Target, an RRM domain-containing protein from Basidiomycota: MPDKYQPPNKILFIQNLPENAGKDALEVLFKQYPNLVEVRTIPGRSNTTFVEYVDATSSGVAKDALHNYKFDGKHKIKVTFAKQ

Starting antibody Fv: VH: DVQLQESGPSLVKPSQTLSLTCSVTGDSITNKKWSWIRKFPGNRLEYMGYVMGEDDTNYNPSLKSRISITRDTSKNQYYLDLNSVTTEDTATYYCANLALYYWGQGTLVTVSA VL: DIVLTQSPATLSVTPGNSVSLSCRASQSINGRLHWYQQKSHESPRLLIKYATSLQSGIPSRFRGRGRGTRFRLSINSVETEDFGMYFCQQLADELYTFGGGTKLEIK

The site spanned the target's N-terminal loop, helical residues around Gln32 and from Thr57 to Ala65, the loop from His67 to Lys70, and Phe81 on a strand. All structures and binding outcomes here came from computation, not experiment. Antibody residues are marked VH or VL and numbered sequentially along each chain; unmarked residues belong to the target.

Step 1 made VH Y50N in CDR-H2, where the tyrosine only grazed Asn68. It was predicted to diminish binding, and no reliable pose emerged. So faint a contact hardly explains the loss; the ring may have supported neighboring loops.

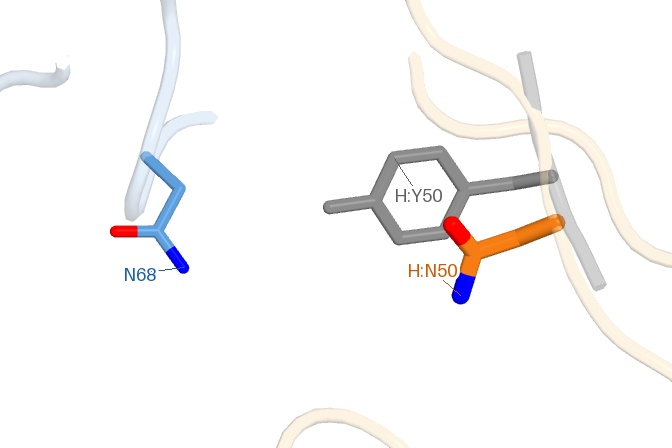
VH Y50N beside Asn68, with the old side chain gray, the new one orange and target residues blue. Dashes in these pictures mark polar contacts in a single prediction; the text counts only contacts that most of the models share.

Step 2 combined VH D56Q/VL S53A. The aspartate had rested against Lys70, and the serine had hydrogen-bonded to Thr57. Predicted binding was about the same, so the starting design remained the current lead. The glutamine kept the Lys70 contact and bonded to the Asn68 backbone, while the alanine just brushed Thr57. A gain and a loss may have canceled, or neither mattered much.

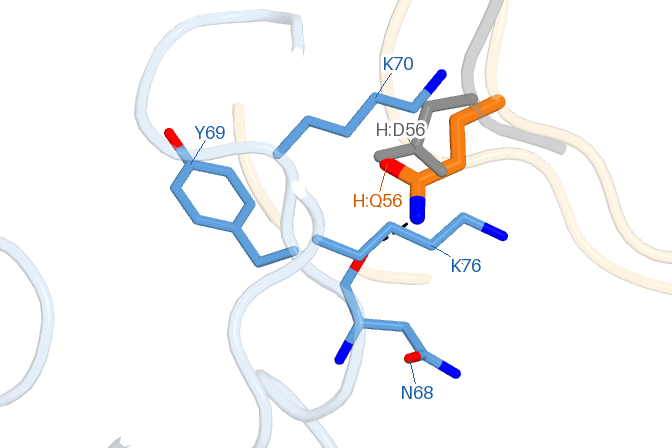
VH D56Q with Asn68, Tyr69, Lys70 and Lys76.

In step 3, VH K33V replaced a CDR-H1 lysine that lay against Ala65 and hydrogen-bonded to the backbone of Asp64 and His67. The variant was predicted to bind far more weakly and could not be placed with confidence. Lysine's amine suits the carbonyls exposed at a helix end, and valine probably lacked both the reach and the donor to engage them.

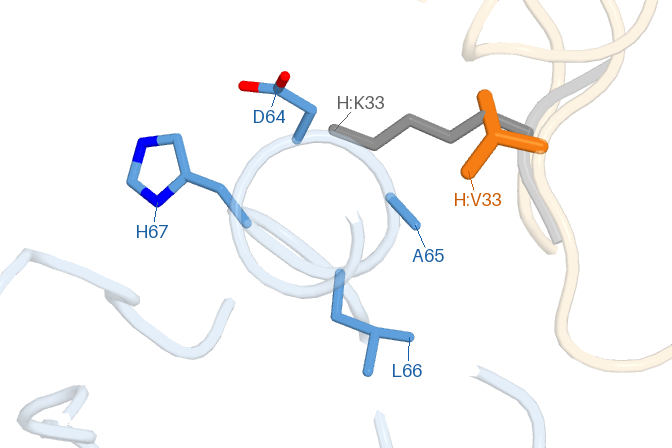
VH K33V, laid onto the earlier design's pose, with Asp64, Ala65, Leu66 and His67.

Step 4 put tryptophan in place of the aspartate touching Lys70, with VH D56W. This underperformed in silico, leaving the pose uncertain. A bulky indole may have fitted poorly beside a lysine that small or flexible polar groups could approach.

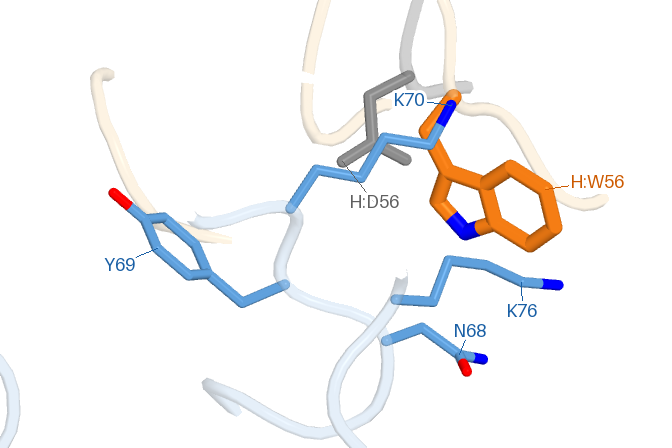
VH D56W with Asn68, Tyr69, Lys70 and Lys76.

Step 5 tested VL R32K in CDR-L1. The arginine had hydrogen-bonded to the backbone of Asp3, Lys4 and Gln6, formed a salt bridge with Asp3 and leaned on Phe81, though it sat near the like-charged Lys63. The substitution was predicted to impair binding and gave no dependable pose. Lysine likely kept the repulsion while losing arginine's flat, hydrogen-bonding head.

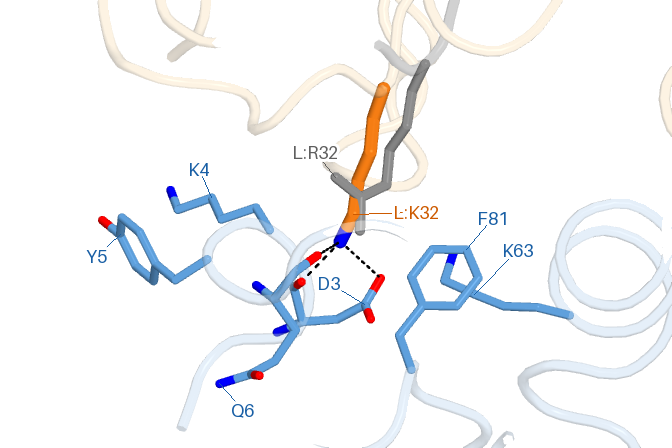
VL R32K with Asp3 through Gln6, Lys63 and Phe81.

VH M52H, step 6, changed a methionine nestled against Leu66 and Tyr69. Weaker binding was predicted, with no clear placement. That greasy patch probably suited a pliable nonpolar chain better than a rigid polar ring.

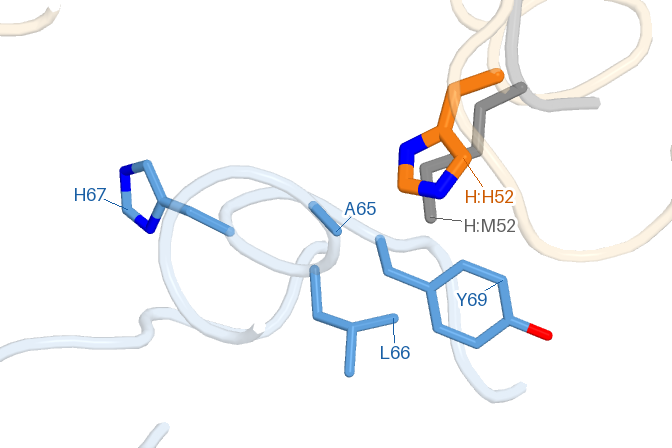
VH M52H with Ala65, Leu66, His67 and Tyr69.

Step 7 paired VH N31G/VL S28I. The asparagine had touched Leu29 and hydrogen-bonded to Tyr69; the serine had no lasting target contact. The pair underperformed in silico and yielded no trustworthy pose. Losing the asparagine's contacts was a plausible cause, but the isoleucine could also have contributed.

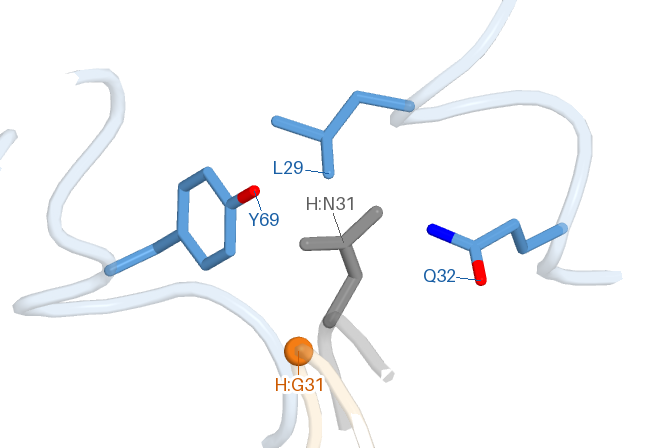
VH N31G with Leu29, Gln32 and Tyr69.

Step 8 brought VH K32S/VL E94D, shortening a lysine hydrogen-bonded to Gln32 and a glutamate hydrogen-bonded to Asn68. Together they were predicted to diminish binding, and the pose was unresolved. Aspartate may have fallen short of Asn68, although the two effects could not be separated.

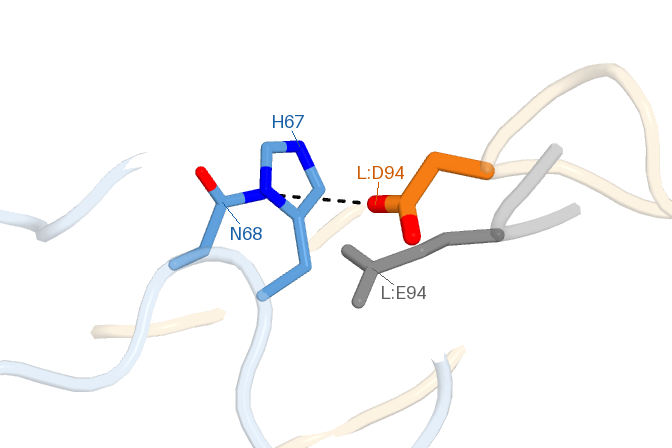
VL E94D with His67 and Asn68.

Step 9, VL S53T, added a methyl group to the CDR-L2 serine that bonded to Thr57. Predicted binding hardly changed, and the substitution was not kept. The threonine only skimmed Thr57, suggesting that the hydrogen bond had contributed little.

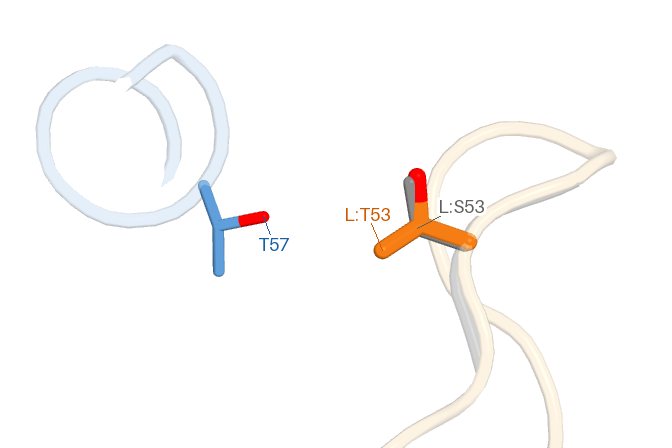
VL S53T near Thr57, with the old binder laid onto the new pose.

In step 10, VL N30S trimmed a CDR-L1 asparagine that hydrogen-bonded to the Gln6 backbone. It was predicted to improve binding and became the current lead. The serine bonded to Asp3 and the Tyr5 backbone and settled against Tyr5. VL Arg32 and VL Ala92 also met Tyr5, and VL Ser28 gained a bond to Asp3, while VL Arg32 lost its bond to the Asp3 backbone. The smaller side chain apparently let the target's N-terminal loop sit closer.

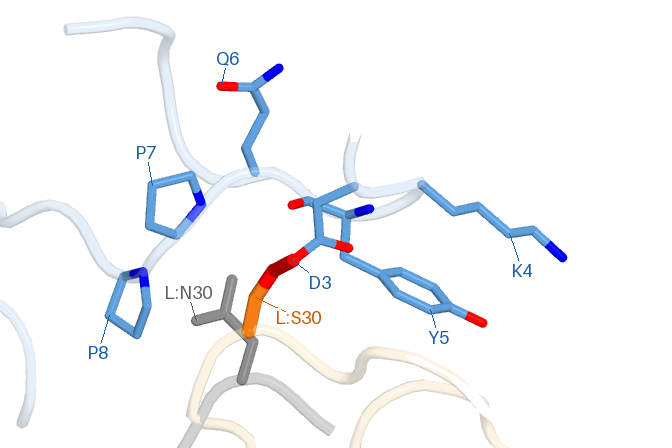
VL N30S with the target segment from Asp3 to Pro8.

Step 11 made VL S28N at the serine now bonded to Asp3. The variant was predicted to bind more weakly than the current lead, and its position on the target was uncertain. Asparagine can also donate hydrogen bonds, but perhaps its larger amide did not fit here.

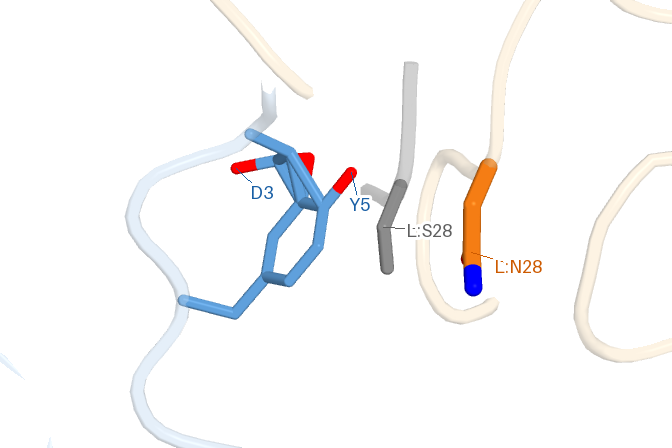
VL S28N with Asp3 and Tyr5.

Step 12, VL S30R, replaced the serine holding Asp3 and Tyr5. It was predicted to impair binding severely, with no credible pose. Although arginine could in principle pair with Asp3, it probably crowded a spot where serine had already bettered asparagine.

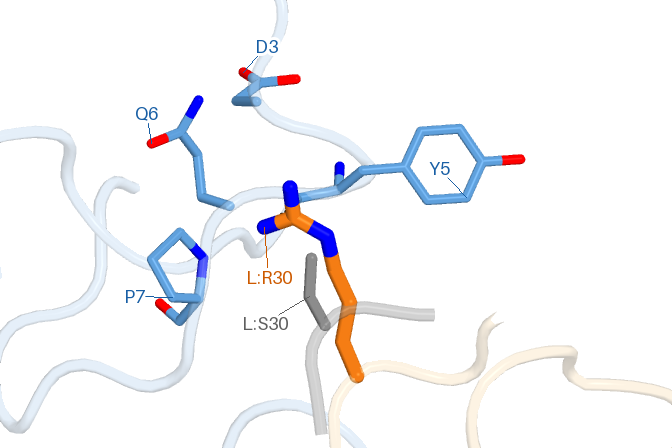
VL S30R with Asp3, Tyr5, Gln6 and Pro7.

Step 13 introduced VH D56M/VL E94L at the acidic residues touching Lys70 and Asn68, respectively. This underperformed badly in silico and produced no firm pose. Both substitutions set nonpolar groups against polar partners, a likely cost that could not be assigned to either alone.

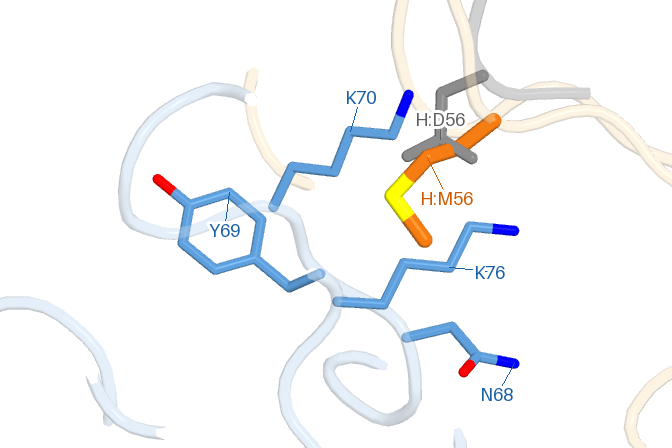
VH D56M, laid onto the earlier design's pose, with Asn68, Tyr69, Lys70 and Lys76.

Step 14 joined VH K32G/VL R32Y. In the current lead, the lysine bonded to Gln32 and lay against Tyr33, while the arginine touched Tyr5 and Phe81 and bonded to the Gln6 backbone. The pair was predicted to boost binding greatly, and both were carried forward. The tyrosine kept those arginine contacts and also pressed against Gln6; the glycine merely brushed Tyr33 and Ala65. VH Asn31 switched from Tyr69 to Gln32, VL Tyr50 reached Pro8, and VL Ser28 released Asp3. Removing a positive charge near Lys63 may have helped, as may the room opened by glycine, but neither substitution was tested alone.

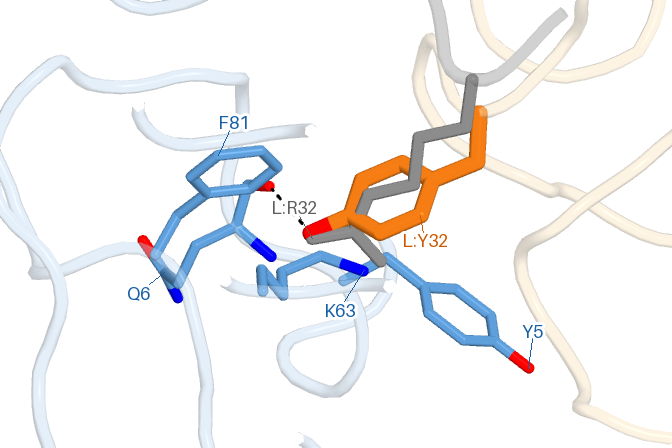
VL R32Y with Tyr5, Gln6, Lys63 and Phe81.

Step 15 tried VH N58D, at a CDR-H2 position with no stable target contact. Predicted binding stayed about level, and the current lead was retained. The aspartate also remained out of contact. VH Asp56 formed a salt bridge with Lys70 and VL Glu94 bonded to His67, but these additions brought no evident benefit.

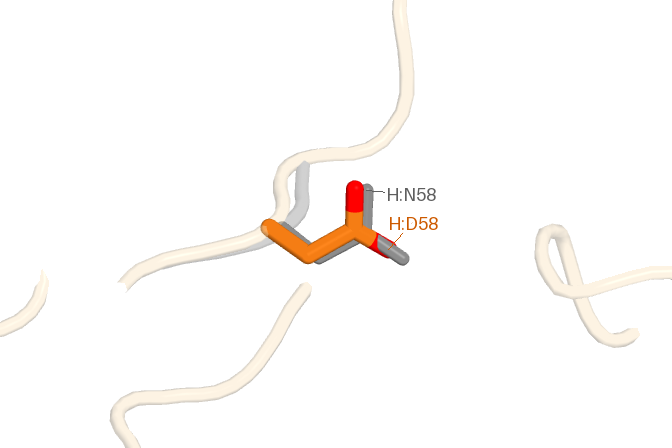
VH N58D, with no target residue close enough to be drawn.

Step 16 made VL Y32Q, replacing the ring that lay against Tyr5, Gln6 and Phe81 and bonded to the Gln6 backbone. The variant was predicted to bind much more tightly and became the current lead. Glutamine preserved the backbone bond and the Phe81 contact while adding a hydrogen bond to Lys63. Nearby, VL Ile2 met Tyr5 and VL Ser30 met Gln6; VH Tyr101 also packed against Val61. A neutral amide can both donate and accept, which likely let it bridge Gln6 and Lys63.

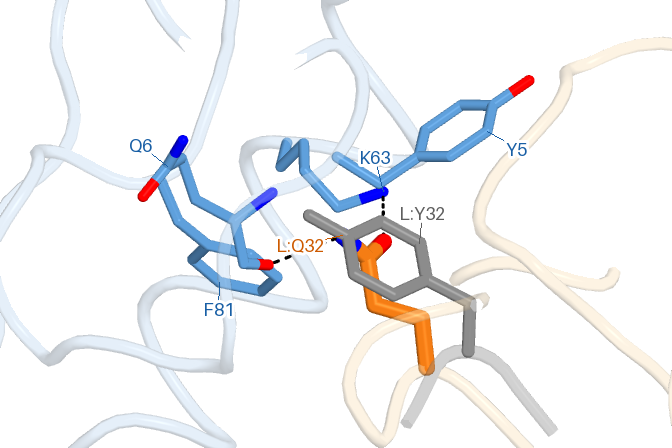
VL Y32Q with Tyr5, Gln6, Lys63 and Phe81.

That design was the best overall. Carrying VH K32G/VL N30S/VL R32Q relative to the start, it was predicted to bind far more tightly, with a confidently modeled interface.

Final design: VH: DVQLQESGPSLVKPSQTLSLTCSVTGDSITNGKWSWIRKFPGNRLEYMGYVMGEDDTNYNPSLKSRISITRDTSKNQYYLDLNSVTTEDTATYYCANLALYYWGQGTLVTVSA VL: DIVLTQSPATLSVTPGNSVSLSCRASQSISGQLHWYQQKSHESPRLLIKYATSLQSGIPSRFRGRGRGTRFRLSINSVETEDFGMYFCQQLADELYTFGGGTKLEIK

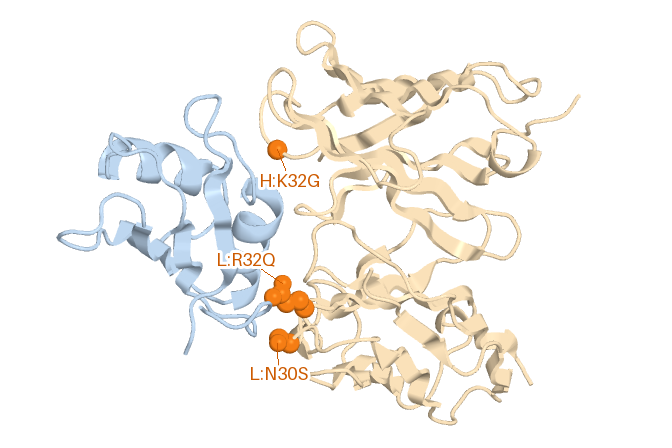
The final complex, with the target pale blue, the binder pale orange and side chains that differ from the start as orange spheres.

Against this target, the predictions favored a small polar residue at VL 30, tucked against Tyr5, and a neutral amide at VL 32 linking the Gln6 backbone to Lys63. They also favored keeping lysine at VH 33 for the Asp64 and His67 backbone, flexible nonpolar methionine at VH 52 against Tyr69, and tyrosine at VH 50. Glycine at VH 32 and glutamate at VL 94, facing Asn68, belonged to the best design, though their effects were never isolated. VL Tyr50 and the CDR-H3 residues VH Ala99, VH Leu100 and VH Tyr101 supplied further packing but went untested.

VL 53 and VH 58 tolerated the modest changes tried, and VH 56 seemed to prefer a polar side chain beside Lys70. The predictions argued against enlarging VL 28 or VL 30, placing lysine at VL 32 near Lys63, shortening VH 33 to valine, and turning hydrophobic groups toward the polar Asn68 and Lys70 edge.